# Reshaping a minibinder against phosphoribosylformylglycinamidine synthase I

The target was phosphoribosylformylglycinamidine synthase I from Alphaproteobacteria.

Target sequence: MAAHSPVMREVRAAAERGVPILGVCNGFQILVEAHLLPGALLRNAALKFSCKRVTLKVETSNSPFLRRYNAGEQIVIPSAHGEGNYFAAPDVVKQLEDDDRVAFRYAHSHNGSVKDIAGILSANRRVLGMMPHPEDAIEELTGGTDGKRLFESIVEAVAQ

Starting 64-residue minibinder: MEEDEKDTQRLIIKVGENSPLELTVNKKDLSKYPVKIFKPENEEDKERLERIKKFLEELLKEIQ

Predicted complex (target, then binder):
Amino acid sequence: MAAHSPVMREVRAAAERGVPILGVCNGFQILVEAHLLPGALLRNAALKFSCKRVTLKVETSNSPFLRRYNAGEQIVIPSAHGEGNYFAAPDVVKQLEDDDRVAFRYAHSHNGSVKDIAGILSANRRVLGMMPHPEDAIEELTGGTDGKRLFESIVEAVAQ
Amino acid sequence: MEEDEKDTQRLIIKVGENSPLELTVNKKDLSKYPVKIFKPENEEDKERLERIKKFLEELLKEIQ
């Protein structure tokens, strides 16, 4: 069970010490299962052909992962079709919204995720979980560059 | 024990169910530590982690 592995015990300890952590797609699911992020991801049982690009609204730039983005900006990231849907109880969603911890939403309803949430931040804003793959949007010729700024933001933050 | 802990920061990236990628940065020498990918168990996660590793290494060179 990946959430309880020796590696994940090290990851949880690192998170408690303030180490920034990014979980992408299944990595986001693991972070939720390890209780580093709230809510749940409902795994899709079937995969379809995945050539889909999704438009995300950036909801906050207040994180080491997001400082090169502007809140309200729309970005385009490739998404694997059949990715899990984010789900949380209404009070958890309200808390995320009240604390400005929704990082991304789908601009157009995508997979039934609650309130179109596509990515969230931990309370200390140093753990980011997201469903789309920003690493697929770092080169103009393959997926565009809208994911590039996420990596630039965090590399600059850890290098300073 | 990390003797230079005050000059070192870490970043952890988890793509799949496998072990993560870890970036360790020494603020005084950004190239001091290689980006580490821990044993990926499938080729899709391995490819993604290698792509991220290559890009992180490029970014570190650019800001050095």
């Amino acid at each position: 069970m990946a959430a309880h592995s020796p590696v994940m015990r090290e990851v949880r300890a690192a998170a408690e010490r303030g180490v920034p952590i990014l979980g992408v797609c299944n990595g986001f699911q693991i972070l939720v299962e390890a209780h580093l992020l709230p809510g749940a991801l409902l795994r899709n049982a079937a995969l379809k052909f995945s050539c889909k690009r999704v438009t995300l609204k950036v909801e906050t730039s207040n994180s080491p992962f997001l400082r090169r983005y502007n809140a309200g900006e729309q970005i385009v990231i490739p998404s694997a079709h059949g990715e899990g849907n984010y789900f949380a109880a209404p009070d958890v969603v309200k808390q995320l919204e009240d604390d400005d911890r929704v990082a991304f939403r789908y601009a157009h309803s995508h997979n039934g995720s609650v309130k179109d949430i596509a990515g969230i931040l931990s309370a200390n804003r140093r753990v980011l979980g997201m469903m789309p793959h920003p690493e697929d949007a770092i080169e103009e010729l393959t997926g565009g560059t809208d994911g590039k700024r996420l990596f630039e933001s965090i590399v600059e933050a850890v290098a300073q | 024990m990390e003797e230079d802990e005050k000059d070192t920061q870490r970043l952890i990236i988890k793509v799949g169910e496998n072990s993560p990628l870890e970036l360790t940065v020494n603020k005084k020498d950004l190239s001091k530590y290689p980006v580490k990918i821990f044993k990926p168990e499938n080729e899709e996660d391995k490819e993604r982690l290698e792509r991220i590793k290559k890009f992180l290494e490029e970014l570190l060179k650019e800001i050095q």

Nothing was measured in a laboratory: every structure and outcome was a computed prediction.

## The first strand and the region around target Val158

The first mutant combined Glu2Met, Glu5Asp, Gln9Ile and Arg48Met in the binder. Neither glutamate had a steady target contact, while Gln9 rested against target Val158. Arg48 hydrogen-bonded to target His133 and formed salt bridges with Glu135 and Asp136. Predicted binding was far weaker than for the starting design, which remained the baseline. Ile9 still met target Val158, but Met48 only grazed Glu135. The binder shifted and its first strand lost some packing, though no single replacement could be blamed.

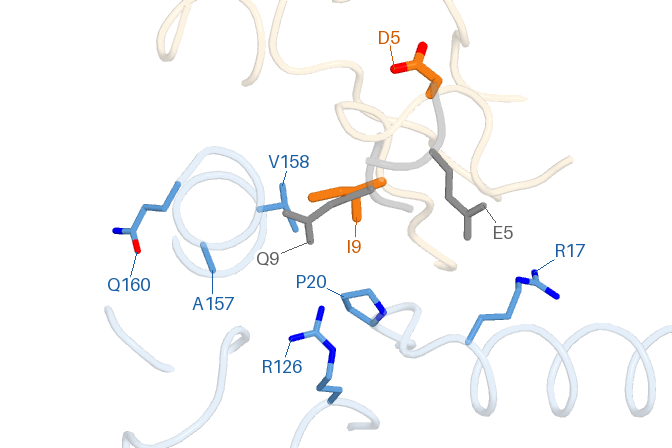
Gln9Ile and Glu5Asp, with old side chains in gray, new ones in orange and target residues, including Arg17, Pro20 and Val158, in blue. These views use one predicted model apiece and draw its polar contacts as dashes; the text counts only contacts that most of the models share.

Leu30Met changed a binder loop residue that lay against target Ala159. The mutant scored below the baseline. Methionine reached the same alanine, so the contacts did not explain the loss.

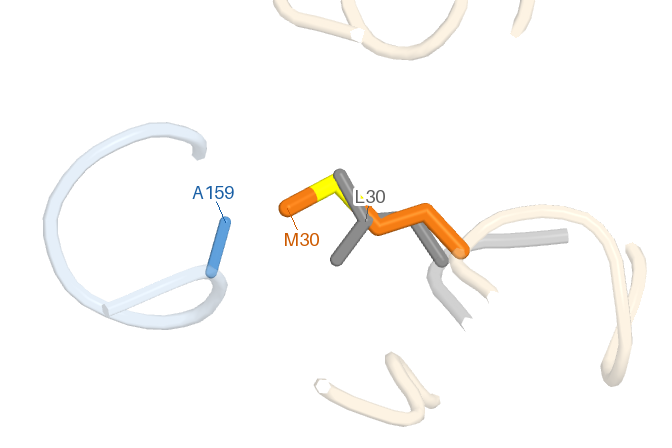
Leu30Met beside target Ala159.

In the binder's helix, Leu60Ala shortened a side chain that leaned on target Val155. Predicted binding became much weaker. Alanine hardly reached the valine, and binder Val25 and Lys27 lost their packing against target Ala159 and Gln160, respectively. Leucine probably both covered a hydrophobic spot and helped seat the surrounding residues.

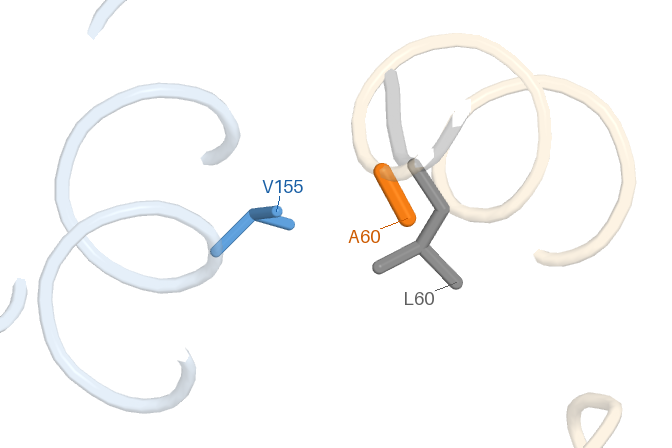
Leu60Ala opposite target Val155.

Val25Asp altered the binder's second strand where it touched target Val158 and Ala159. This mutant scored far below the baseline and could not be placed reliably on the target. A likely reason was the cost of stripping water from a carboxylate beside nonpolar side chains that offered no hydrogen bonds in return.

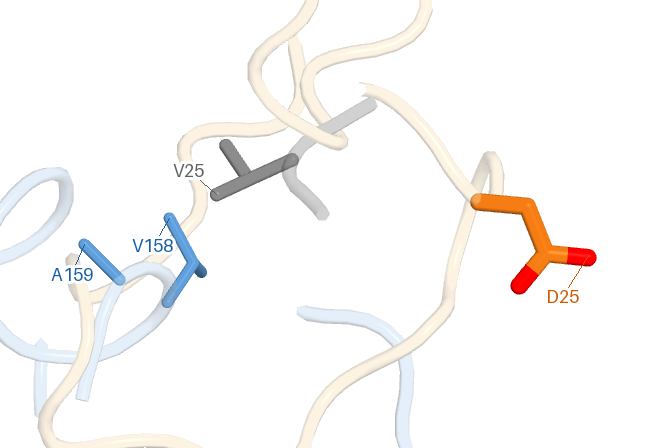
Val25Asp laid onto the baseline pose, with target Val158 and Ala159.

Leu11Lys replaced a first-strand residue nestled among target Pro20, Phe65 and Ile154. The result was far weaker predicted binding, with no dependable bound arrangement. Lysine had a long hydrocarbon stem, but its charged tip presumably did not suit this hydrophobic cluster.

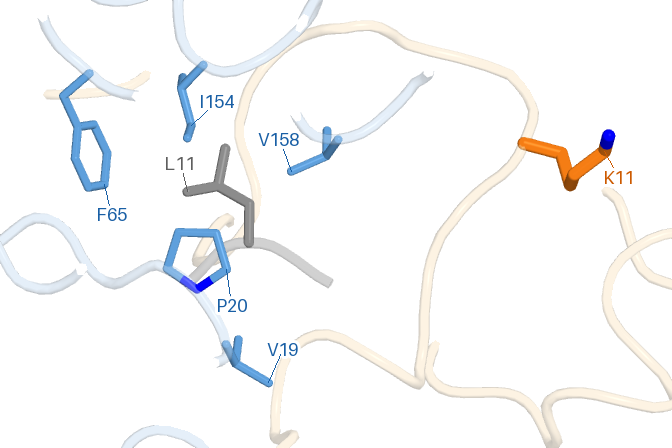
Leu11Lys laid onto the baseline pose, near target Pro20, Phe65 and Ile154.

## The binder's helix and third strand

Arg48Asn changed only the helix residue that engaged target His133, Glu135 and Asp136. Predicted binding was stronger, and this mutant became the baseline. Asn48 made no lasting target contact. Elsewhere, binder Val15 gained packing against target Val24 and Glu135, and binder Gly16 formed a backbone hydrogen bond with Val24, although binder Lys14 left target Met8. The benefit may have come from letting the end of the first strand settle closer. Evidently the arginine's salt bridges were dispensable, so their loss alone was unlikely to explain the first mutant.

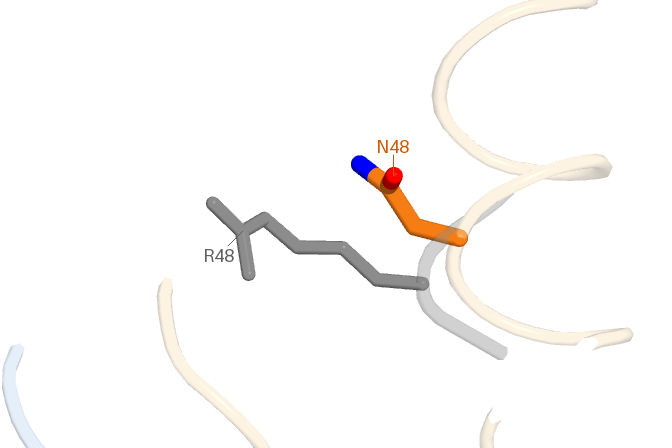
Arg48Asn, with the earlier binder laid onto the new pose and no target residue near enough to draw.

Further along the helix, Leu59Arg replaced a residue that sat against target Phe151 and Glu152. The mutant fell far below the new baseline. Arg59 formed a salt bridge with target Glu152 and touched Val155, but no longer packed against Phe151. Binder Glu62 also lost its salt bridge to target Lys148, and binder Ile63 its contact with target Glu156. The new charge pair apparently could not repay the disturbed packing.

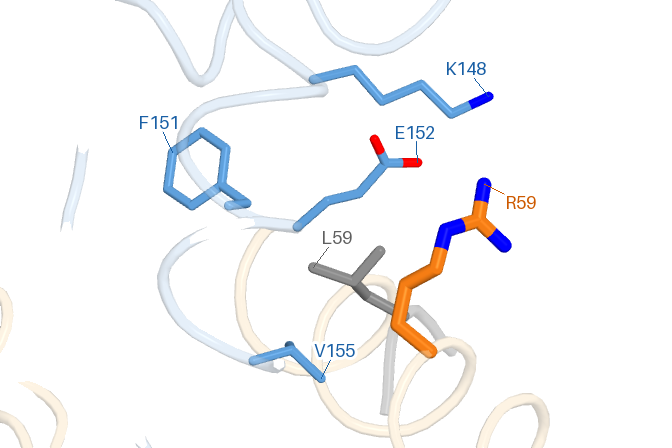
Leu59Arg among target Lys148, Phe151, Glu152 and Val155.

The next mutant carried Ile13Val, Glu17His, Lys27Glu and Phe38Asn. In the baseline, Ile13 touched target Leu22 and Phe151, Glu17 hydrogen-bonded to target Asn26, Lys27 met target Ala159 and Gln160, and Phe38 covered target Val7. Predicted binding was much weaker, and no trustworthy pose emerged. Trimming hydrophobic side chains while altering polar contacts may have removed too much support, but the effects could not be separated.

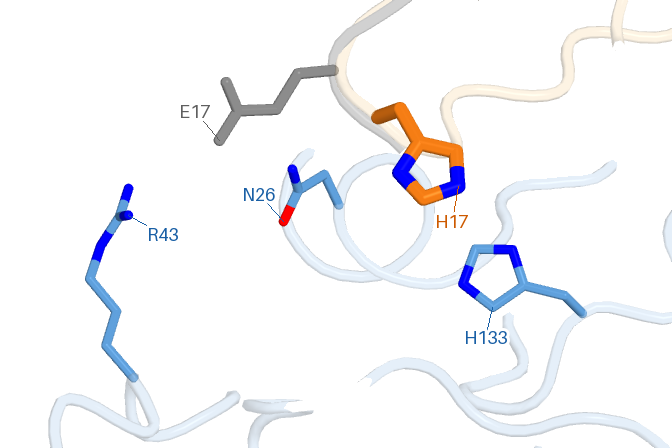
Glu17His with target Asn26, Arg43 and His133.

Phe55Leu removed an aromatic ring from the binder's helix where it met target Ile138, Lys148 and Phe151. It scored below the baseline. Leucine kept the same partners, but other contacts rearranged, and the backbone bond from binder Gly16 to target Val24 disappeared. The broader ring probably filled this site more completely.

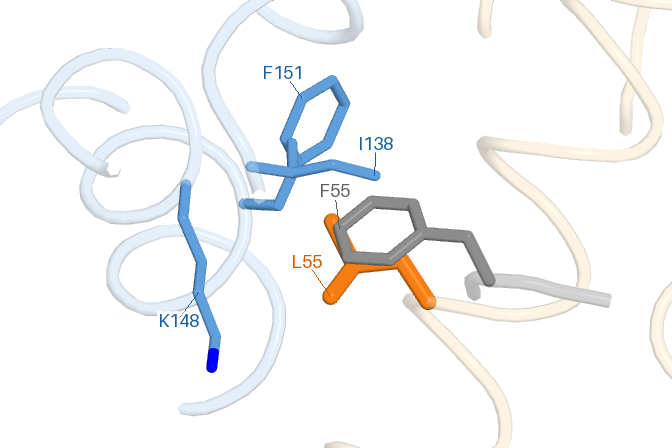
Phe55Leu facing target Ile138, Lys148 and Phe151.

On the third strand, Phe38Arg exchanged the ring that lay over target Val7 for a charged side chain. Binding was predicted to be weaker. Arg38 gave up the valine for a salt bridge with target Glu10, while binder Glu62 lost its bridge to target Lys148. As at position 59, an ion pair seemed a poor trade for nonpolar contact.

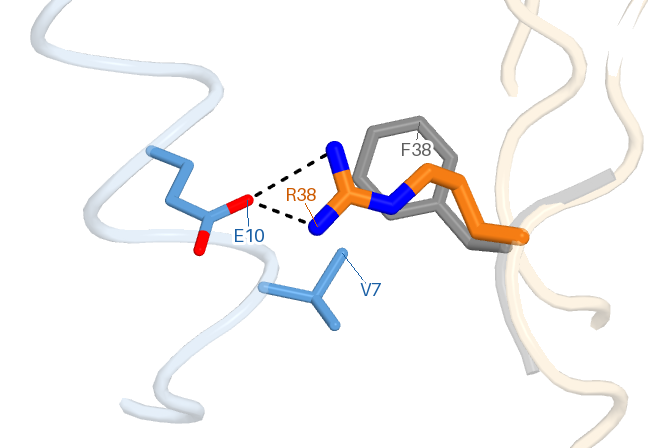
Phe38Arg near target Val7 and Glu10.

## The paired strand and the face on target Phe151

Lys14Phe, Lys27Arg, Asn48Lys and Leu59Ile were made together. Lys14 paired through its backbone with target Leu22 and Val24 and touched Gly27. Lys27 met target Ala159 and Gln160, Asn48 had no steady partner, and Leu59 rested on target Phe151 and Glu152. The mutant scored above the baseline, and all four replacements were carried forward.

Phe14 kept the backbone bonds and filled a pocket lined by target Met8, Val11, Ile21, Gly27, Ile30 and Leu31. Arg27 held on to target Gln160, Lys48 formed salt bridges with target Glu135 and Asp136, and Ile59 added target Val155 to the leucine's contacts. Burying the aromatic ring was a plausible source of the gain, but no mutant isolated it.

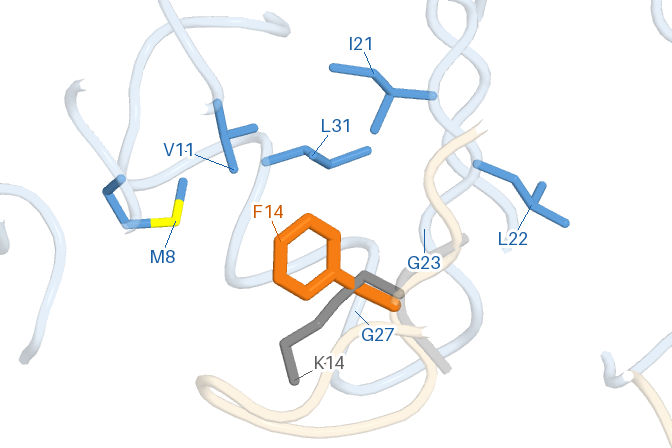
Lys14Phe among target Met8, Val11, Ile21, Gly27 and Leu31.

Another mutant combined Arg10Lys, Arg51Lys, Leu56Phe and Leu60Tyr. Arg10 lay against target Val19, near the like charge of target Arg17, and Arg51 formed a salt bridge with target Asp136. Leu56 and Leu60 touched target Phe151 and Val155, respectively. Predicted binding came out far weaker. Lys10 and Tyr60 retained the old packing partners, Lys51 lost the salt bridge, and Phe56 extended to target Val155. The lost bridge or crowding by the larger rings could have contributed.

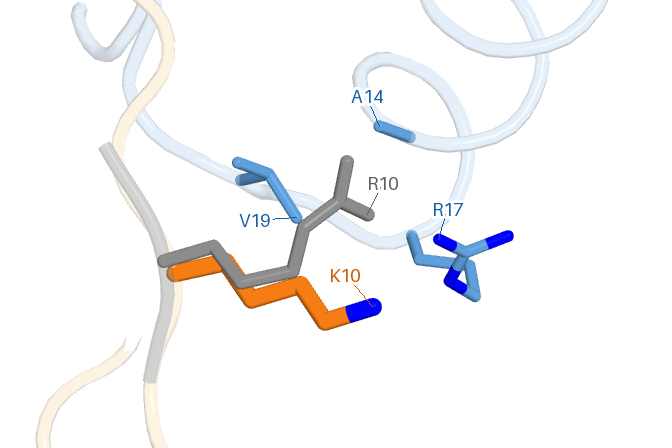
Arg10Lys beside target Ala14, Arg17 and Val19.

Leu56Phe was then made alone, at the helix position touching target Phe151. It scored far below the baseline. The ring met both Phe151 and Val155 of the target with no contacts lost, so the contacts offered no clear cause. Perhaps it was too bulky for a tightly fitted site. This replacement could have accounted for much of the preceding result, although that did not show its companions to be harmless.

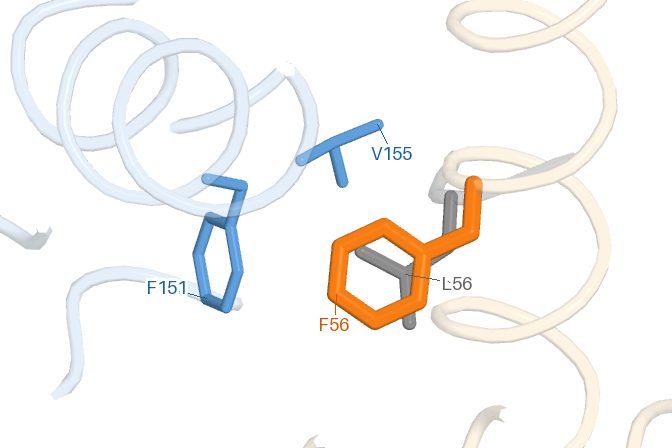
Leu56Phe against target Phe151 and Val155.

## The strands and loop near the target's N-terminus

Pro20Arg changed a second-strand residue that had no steady target contact in the baseline. Predicted binding grew stronger, and the replacement was kept. Arg20 only brushed target Val7, too little to explain the gain. Removing proline, with its constrained backbone and missing amide hydrogen, may have suited the strand.

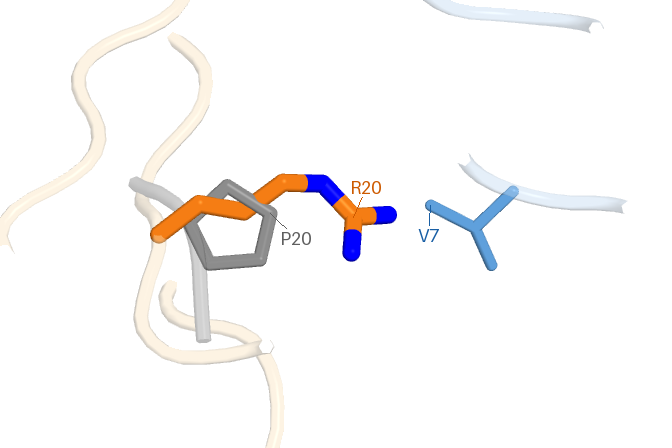
Pro20Arg near target Val7.

Phe14Asp, Arg51Phe, Phe55Leu and Leu60Pro came next. Phe14 occupied the pocket around target Ile21, Arg51 paired with target Asp136, Phe55 met target Ile138, Lys148 and Phe151, and Leu60 touched target Val155. The combination landed far below the baseline. Asp14 kept the backbone bonds but lost all the pocket packing, and Phe51 traded its salt bridge for contact with target Glu135 and Ile138. Leu55 and Pro60 retained their partners. An emptied pocket and a proline in the helix were both plausible causes, and Phe55Leu had already weakened predicted binding alone.

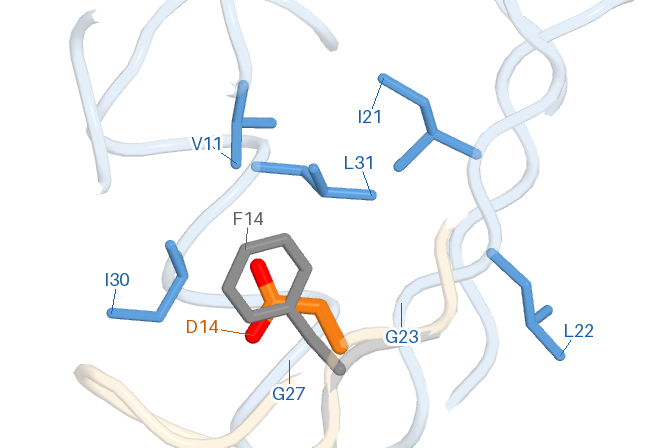
Phe14Asp with target Val11, Ile21, Gly27, Ile30 and Leu31.

A further mutant joined Phe14Trp with Glu17Ala, Leu60Met and Ile63Asn. Besides the pocket residue, these changed Glu17, which touched target Ala2 and Ile30, Leu60 on target Val155, and Ile63 on target Glu156. Predicted binding was weaker. Trp14 reached target Val7 but lost Ile21 and Leu31, suggesting that the larger ring sat less deeply. Ala17 and Met60 made only glancing contacts, and Asn63 had no steady one, so tryptophan could not be singled out.

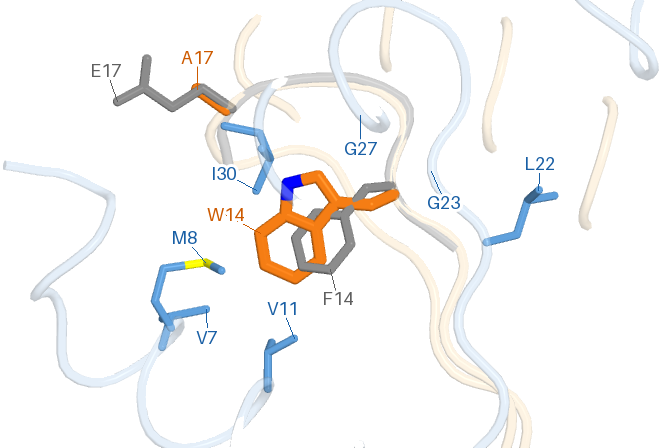
Phe14Trp and Glu17Ala near target Val7, Met8, Val11 and Ile30.

Gln9Gly, Val15Leu, Glu17Lys and Val25Ile were also tried as a group. Gln9 touched target Val158, Val15 skimmed target Val24, Asn26 and Gly27, Glu17 met target Ala2 and Ile30, and Val25 lay on target Val158 and Ala159. The mutant scored about level with the baseline and was not adopted. Gly9 nearly lost its contact and Lys17 kept only target Ile30, whereas Leu15 packed against target Val24 and made a backbone bond to Gly27. Ile25 kept its partners, and binder Arg27 gained contacts at the target's C-terminus. Gains and losses may have cancelled, or each may have mattered little.

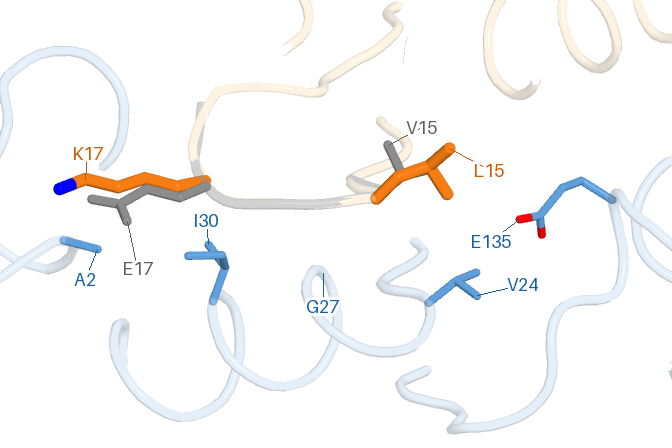
Val15Leu and Glu17Lys with target Ala2, Val24, Gly27, Ile30 and Glu135.

## The whole interface

The best design was the Pro20Arg mutant, which also carried Lys14Phe, Lys27Arg, Leu59Ile and Arg48Lys, the last reached by way of asparagine. Its modelled interface was confident, and its predicted binding was far stronger than that of the starting design.

Final sequence: MEEDEKDTQRLIIFVGENSRLELTVNRKDLSKYPVKIFKPENEEDKEKLERIKKFLEEILKEIQ

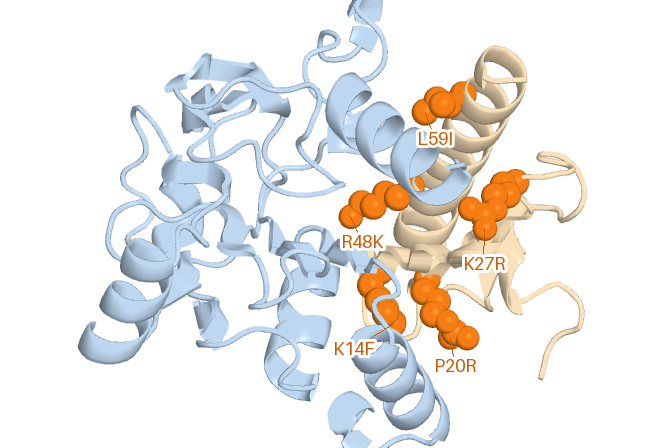
The final complex, with the target in pale blue, the binder in pale orange and side chains that differ from the start as orange spheres.

The predictions favored a binder whose first strand paired, through the backbone of positions 12 and 14, with target Pro20, Leu22 and Val24, and carried hydrophobic side chains from position 11 to 14. Leu11 suited the cluster around target Phe65. Phenylalanine at 14 reached more of its pocket than lysine, aspartate or tryptophan, although that position was only changed alongside others.

They also favored a closely fitted nonpolar helix face, with binder Ile52, Phe55, Leu56, Ile59 and Leu60 covering the area around target Phe151 and Val155. Nearby, target Val158 and Ala159 were suited by valine, or possibly isoleucine, at binder position 25 and leucine at 30. Charge was accepted at the rim, at binder positions 20, 27, 48 and 51, with arginine preferred to proline at 20.

The changes to avoid were charges at the packing positions 11, 25, 38 and 59, smaller side chains at 55 and 60, methionine at 30 and phenylalanine at 56. Against this target, a new salt bridge or an extra contact did not by itself mean stronger predicted binding.